Designing a minibinder for PrdX deacylase domain-containing protein 1

A surface that mixes charged side chains with exposed hydrophobic ones poses a chemical problem: a binder has to cover the oily parts without leaving nearby charges stripped of water and unpaired. This site on the eumetazoan PrdX deacylase domain-containing protein 1 is such a surface. All structures and outcomes here are computed, not measured.

Target sequence: MSSTGRHQLMELLNNLRIETRVVEHPAVFTVDAMMDYLKDVDGFVTKNLFLKDKKNKLWLLCTSHSSQIKLSDVAKLVGAAGTLRFADEKIMIEKIGVAQGCCTPLSLINDKNNDVKLILDQNLLRDGSWIYSHPLENTATLGMSVENFKMFLKETGHEPKVINVN

Starting binder, 67 residues: NIEEMLEELIEYVENRYREEALEVVQDLLEEIEDEIEAGNDVEFYRKLFDALDKFLMEHWEEYPGYV

The two are predicted to dock like this:
Amino acid sequence: MSSTGRHQLMELLNNLRIETRVVEHPAVFTVDAMMDYLKDVDGFVTKNLFLKDKKNKLWLLCTSHSSQIKLSDVAKLVGAAGTLRFADEKIMIEKIGVAQGCCTPLSLINDKNNDVKLILDQNLLRDGSWIYSHPLENTATLGMSVENFKMFLKETGHEPKVINVN
Amino acid sequence: NIEEMLEELIEYVENRYREEALEVVQDLLEEIEDEIEAGNDVEFYRKLFDALDKFLMEHWEEYPGYV
Repeated sequence: MSSTGRHQLMELLNNLRIETRVVEHPAVFTVDAMMDYLKDVDGFVTKNLFLKDKKNKLWLLCTSHSSQIKLSDVAKLVGAAGTLRFADEKIMIEKIGVAQGCCTPLSLINDKNNDVKLILDQNLLRDGSWIYSHPLENTATLGMSVENFKMFLKETGHEPKVINVN
Repeated sequence: NIEEMLEELIEYVENRYREEALEVVQDLLEEIEDEIEAGNDVEFYRKLFDALDKFLMEHWEEYPGYV
């Protein structure tokens, strides 16, 4: 758990004047457990996969919690080398400062060298919608508008590869 | 080889060794991609790759790399 990471994130969001919606809940490690607390939010609840390709390039896939993911299709769409597989937790902690169960695009605030490429499901990018992900801790889920999410990504220097996950 | 790895996967799945099964499935996907790149039995290996990839994603949504 990275309480200093959440604090740093909230400072950045406040400095950018990003409106947030936060749901506090017990620690969750699965989509099903998470949705027990989030089914009534207005917006897209995400699931997030930290991946590597054959050349050890790091990718973070952000998509709707309900999306059916086929990694071979994702790899082709983004031009990943060979196949995509889950990267080691040690690497996730080193690169984006979060442990298993806490993977989130908001952790890109910690990727100062842009070692991680965000893959973003275009279905999340509906104007007027809100996107929910962990604020670096799996005891909360933080929402922001799509417009503000794009501003956050730009501020961290991460331009996503936008694809249709379907 | 791929046949031995498939037998290993089946054993891990049958004995409910989920973490080990995940590693073997991902190793299989890499090995099969190498065979496809080498031009060996491409149509067969593409079908096998797609089946294993589907299996991984259907059984691995609870894996703590993505919530």

Each candidate makes one or more swaps in the reference, the best design so far. Target residues are identified as such; all others are the binder's.

Problem: What does D53E, a longer acid in helix 3, do?

Solution: It comes out ahead in the prediction and becomes the reference. D53 hydrogen-bonds to the backbone of target L71; E53 lies against target K70 and S72, bonding to the serine's backbone and side chain. The extra reach probably outweighs the loss of D50's salt bridge to target K70.

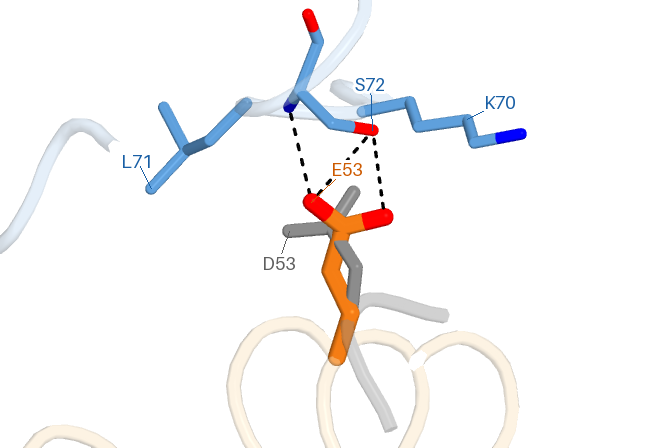
D53E beside target K70, L71 and S72, with the old side chain gray, the new one orange and target residues blue. The close-ups each come from a single predicted structure, whose polar contacts are dashed; a bond that most other predictions lack is treated as absent in the text.

Problem: How do E53L and M57I in helix 3 fare with Y66F in the terminal loop?

Solution: They score far below the reference, with no reliable placement. Leucine cannot make E53's hydrogen bonds to target S72, and branched isoleucine may fit target I69 and L71 less well than methionine. No single swap can be blamed.

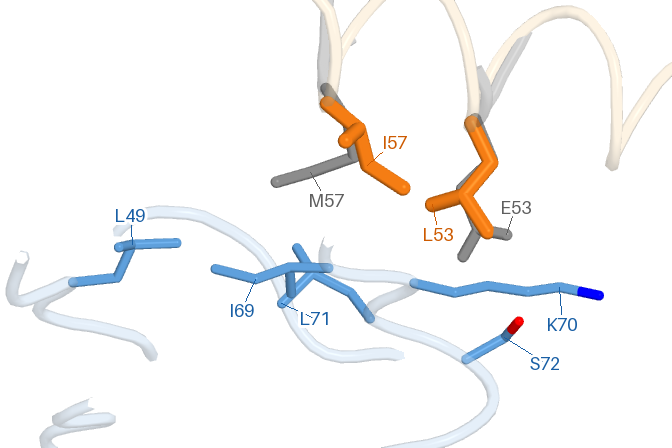
E53L and M57I overlaid on the earlier pose, near target I69, L71 and S72.

Problem: What about Q26D in helix 2, with F49N and E61V in helix 3?

Solution: The set is expected to reduce affinity greatly, and its pose is uncertain. The shorter side chains may give up Q26's bond to the backbone of target F86 and F49's packing against target S72 and T83. E61's contact with target V31 could also change.

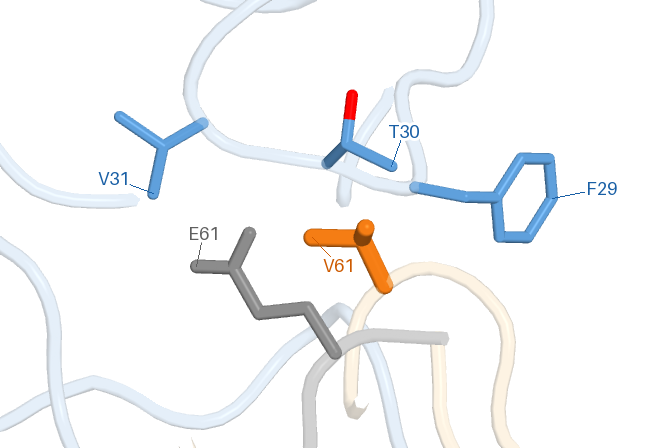
E61V overlaid on the earlier pose, near target F29, T30 and V31.

Problem: What happens with Q26E, W60Y in helix 3 and G65I in the loop?

Solution: They are expected to hurt. E26 keeps the bond to the backbone of target F86 and forms a salt bridge with target R85, but E23 loses its own, suggesting a mere trade. Y60 retains target F86 while giving up the tryptophan's contact with target L49, and L56 parts from target F86. I65 gains a hydrogen bond and packing with target Q100, apparently too little to compensate.

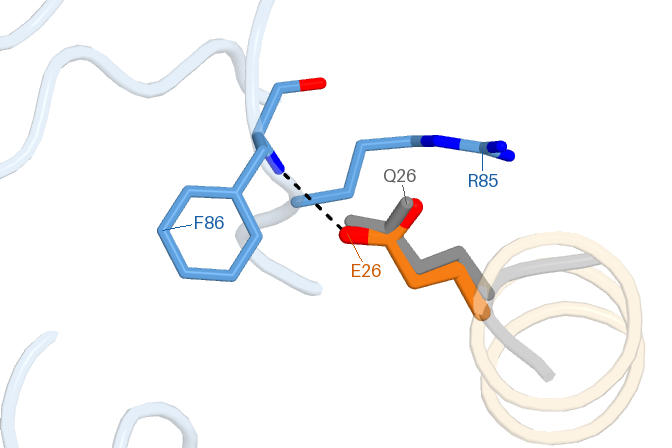
Q26E beside target R85 and F86.

Problem: What follows from D27N and E30F in helix 2, plus E61L?

Solution: The candidate comes out far behind in the prediction. N27 hydrogen-bonds to target R85, F30 rests against target K54, T83 and R85, and position 61 moves from target V31 to F86. However, the salt bridges from positions 23, 27 and 30 to that arginine vanish, probably costing more than the new packing returns.

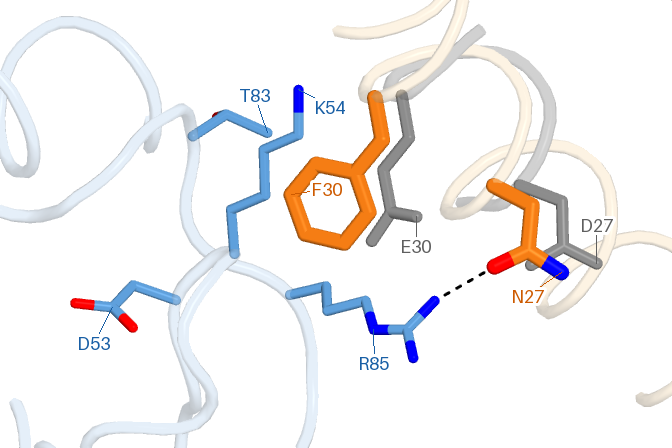
E30F and D27N beside target K54, T83 and R85.

Problem: How does Y66R fare alone?

Solution: It scores far below the reference, and the binder cannot be placed with confidence. Y66 only grazes target F29, T30, Q100 and G101, so its contacts do not explain so large a drop.

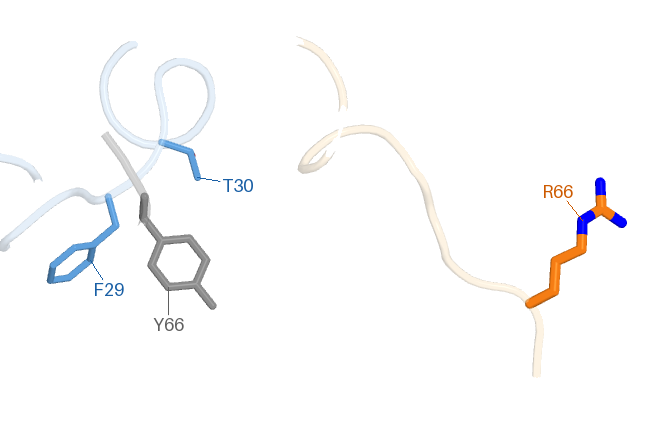
Y66R overlaid on the earlier pose, near target F29 and T30.

Problem: What do Q26E, E30D and Y66V do together?

Solution: They are expected to reduce affinity sharply. E26 keeps the bond to the backbone of target F86 but stops packing against that residue, which V66 now meets. D30 preserves the salt bridge to target R85 and adds a hydrogen bond to target T83. E23 loses its bridge to target R85, though these modest changes leave the size of the drop unexplained.

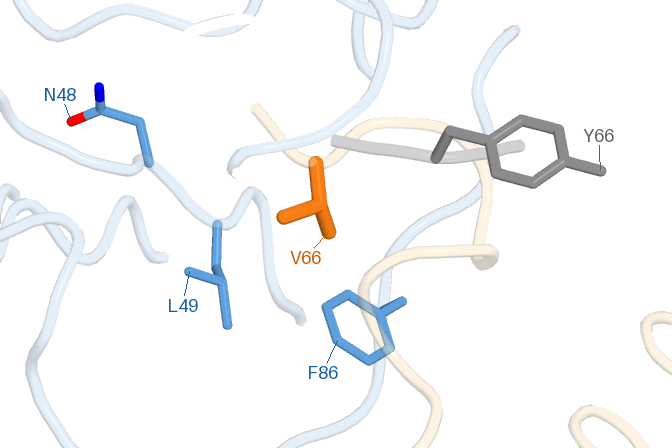
Y66V near target N48, L49 and F86, with the old binder overlaid on the new pose.

Problem: What comes of L29D and E30D in helix 2, with D50P in helix 3?

Solution: The set falls far behind in the prediction, without a dependable pose. L29 and D50 only brush target T83 and K70, respectively, so the damage may lie in the fold: proline disrupts helices, and a charge replacing leucine could loosen the core. D30 also has less reach toward target R85.

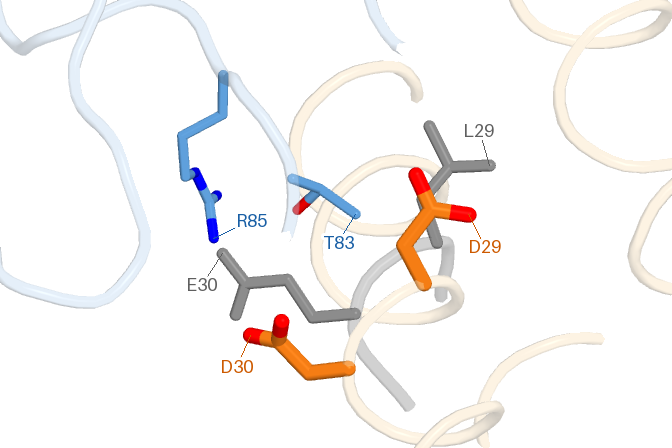
E30D and L29D overlaid on the earlier pose, near target T83 and R85.

Problem: What if F49R and W60A accompany Y66R?

Solution: The trio is expected to enhance affinity and becomes the reference. R49 keeps contact with target S72, leaves target T83 and sits near the like charge of target K76. A60 still touches target F86, while M57 takes up the tryptophan's contact with target L49. R66 lies against target Q100, and D50 regains its bridge to target K70. Since Y66R alone scores poorly, its effect seems to depend on its companions; perhaps the smaller residue at 60 lets the loop resettle.

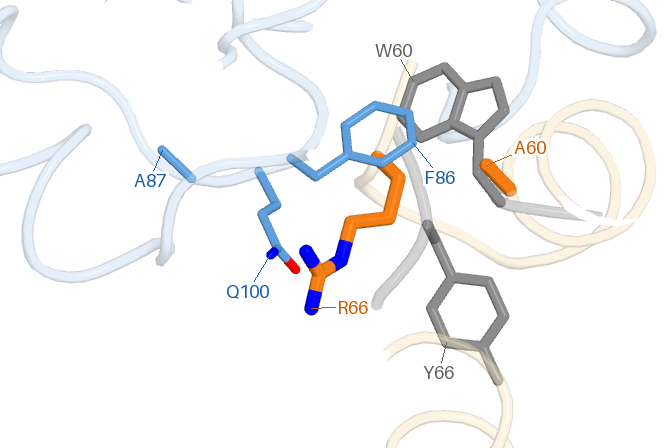
Y66R and W60A near target F86, A87 and Q100, with the old binder overlaid on the new pose.

Problem: How do E30R, R49I and E61L compare?

Solution: They score far below the reference and yield no trustworthy pose. E30R puts a positive charge where an acid pairs with target R85, and E61L removes the acid now bridging to target K47. Both are plausible causes, as is disturbing R49's contact with target S72.

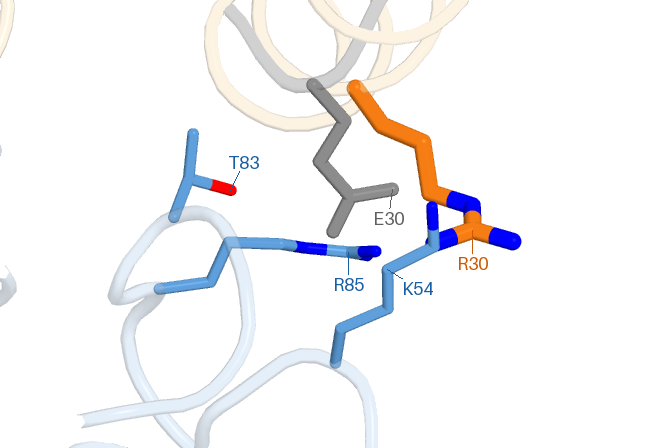
E30R beside target K54, T83 and R85.

Problem: What does Q26D do by itself?

Solution: It is expected to hurt badly. D26 still rests against target R85 but loses the hydrogen bond to the backbone of target F86, presumably being too short. E23 and D27 also lose their bridges to target R85, perhaps because another acid so close crowds the cluster.

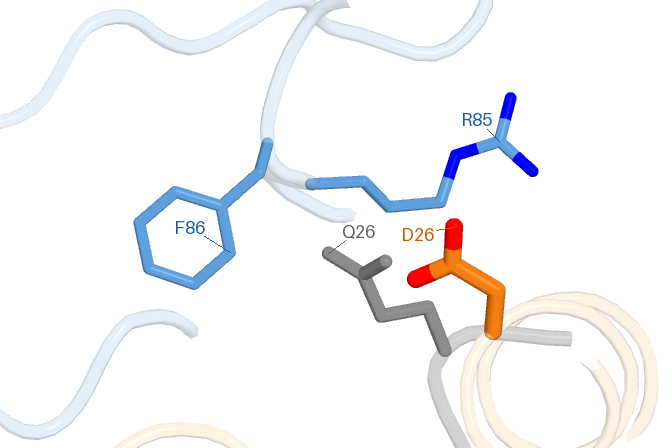
Q26D beside target R85 and F86.

Problem: What about L22A in helix 2?

Solution: The prediction puts it far behind. L22 only skims target F86, and A22 makes no lasting contact. Elsewhere M57 loses target L49 and P64 loses target F29, although E61 and R66 gain contacts. The leucine may support the binder's own packing and so position the interface indirectly.

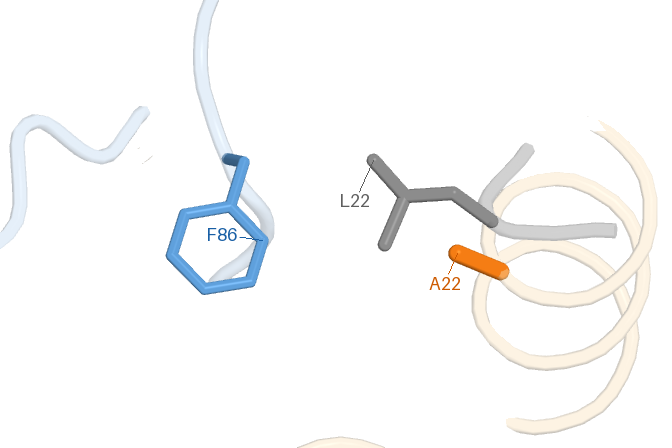
L22A beside target F86.

Problem: What results from E23K in helix 2, with D50E and R66H?

Solution: A large reduction in affinity is expected, and the pose shifts. Positions 23 and 50 lose their salt bridges to target R85 and K70, and H66 exchanges the arginine's packing against target Q100 for glancing contacts. New backbone hydrogen bonds from the loop to target N48 and F50 apparently cannot offset this.

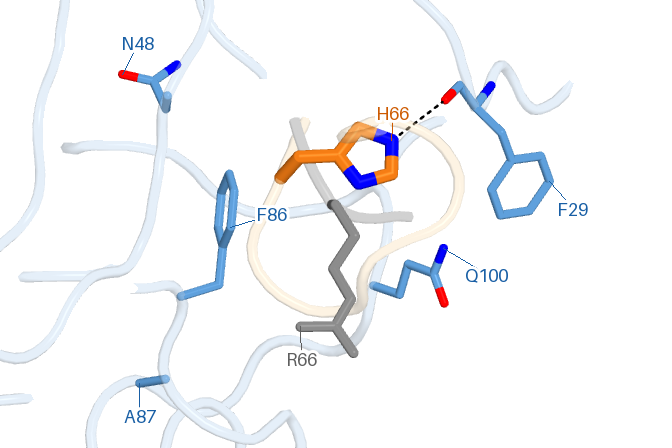
R66H beside target F29, N48, F86 and Q100.

Problem: What does R49F, restoring the starting residue, do?

Solution: It scores far below the reference, with an uncertain placement. Arginine, resting against target S72, is thus preferred in this design despite nearby target K76. The contacts do not show why.

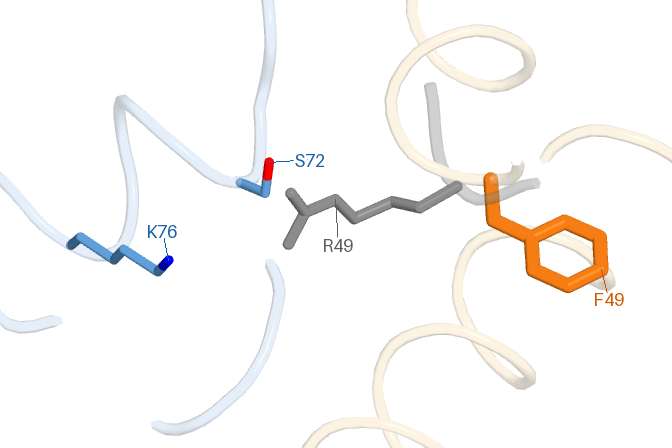
R49F beside target S72 and K76.

Problem: How does H59V in helix 3 fare with P64L and V67F in the loop?

Solution: The set is expected to help and becomes the reference. V67 lies against target K47, L49 and F86, whereas F67 covers target F29, T30, V31 and M34, a largely hydrophobic patch suited to an aromatic ring. R66 also gains target F86. Position 59 has no stable target contact before or after, and L64 gives up the proline's contact with target F29. F67 is a plausible contributor, but its effect is not isolated.

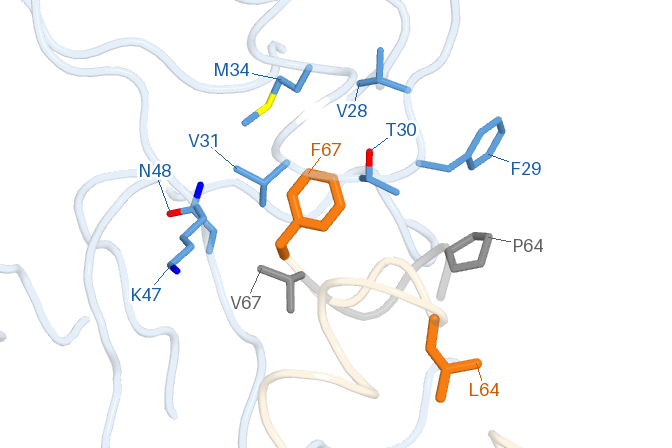
V67F and P64L beside target F29, T30, V31 and M34.

Problem: What follows from Q26W, R49T and M57L?

Solution: They come out far behind in the prediction, with no credible pose. Bulky tryptophan probably cannot reproduce Q26's bond to the backbone of target F86, and threonine may fall short of target S72. Leucine may not match the way flexible M57 fits among target L49, I69, L71 and F86.

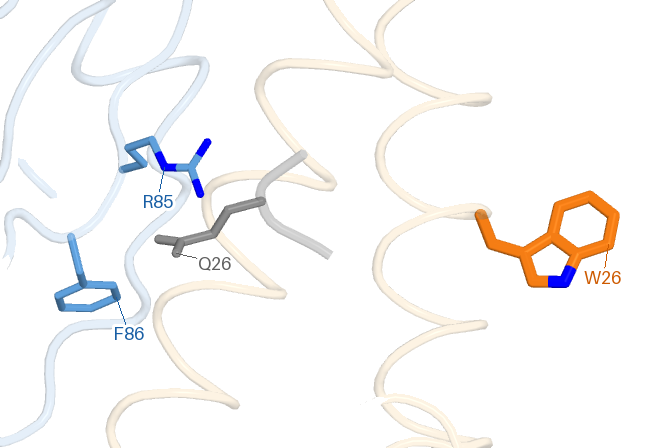
Q26W overlaid on the earlier pose, near target R85 and F86.

Problem: What do E23Y, D27E and E53S change?

Solution: The candidate scores below the reference. E27 keeps the salt bridge to target R85, but Y23 merely brushes that arginine. S53 lacks the glutamate's hydrogen bonds to target S72, and R49 also parts from that serine. The losses at 23 and 53 are the likelier causes.

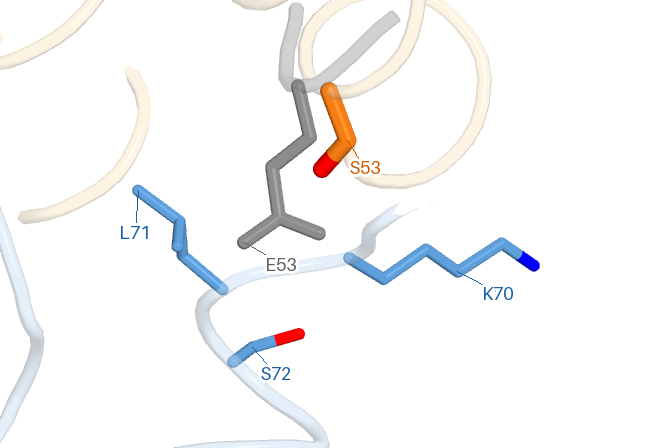
E53S beside target K70, L71 and S72.

Problem: What about E30S, L56F in helix 3 and F67P?

Solution: They are expected to reduce affinity greatly. S30 gives up the salt bridge and packing with target R85, while F56 meets target F86 as leucine does. P67 keeps target M34 and reaches target G101 and H134, but leaves target F29, T30 and V31. Losses at either 30 or 67 could account for the drop.

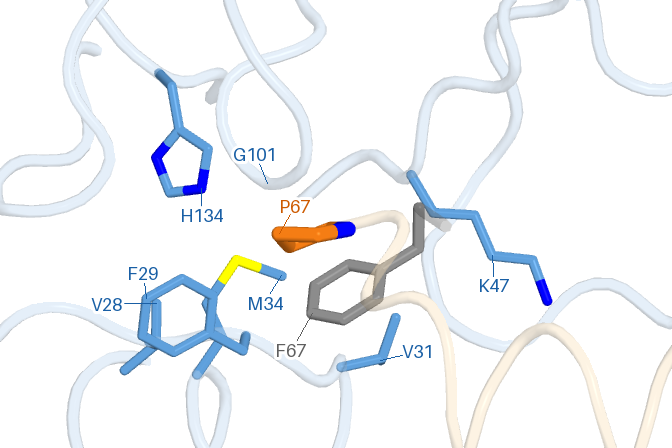
F67P beside target F29, V31, M34, G101 and H134.

Problem: What happens when A60W brings back the tryptophan?

Solution: It comes out behind in the prediction. W60 touches target K47, N48 and L49 as well as F86, alanine's only partner. However, E61 stops packing against target K47 and R66 loses target F86, suggesting that the large ring displaces useful neighbors.

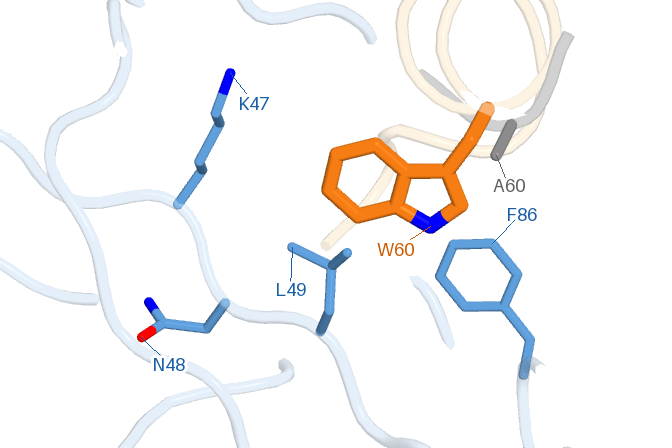
A60W beside target K47, N48, L49 and F86.

The best design carries F49R, D53E, H59V, W60A, P64L, Y66R and V67F. It scores far above the start, and its interface is predicted with confidence.

Final sequence: NIEEMLEELIEYVENRYREEALEVVQDLLEEIEDEIEAGNDVEFYRKLRDALEKFLMEVAEEYLGRF

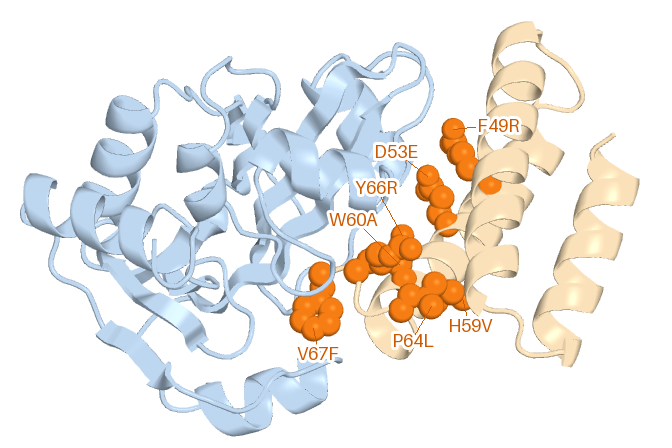
The final complex, with the target pale blue, the binder pale orange and side chains that differ from the start as orange spheres.

On helix 2, the predictions favor acids at 23, 27 and 30 around target R85, with D34 pairing with target K54. They favor glutamine at 26, long enough to reach the backbone of target F86, and leucine at 22. On helix 3, they favor glutamate at 53 for target S72, acids at 50 and 61 for target K70 and K47, and L56 and M57 over the hydrophobic surface around target F86. In this setting, arginine is preferred to phenylalanine at 49 and alanine to tryptophan at 60. The favored loop lays R66 against target F86 and Q100 and an aromatic ring at 67 over target F29, V31 and M34.

The predictions argue against neutralizing or reversing the acids facing target R85, shortening positions 22, 26 or 53, putting proline within helix 3, and adding bulk that gains contacts at its neighbors' expense.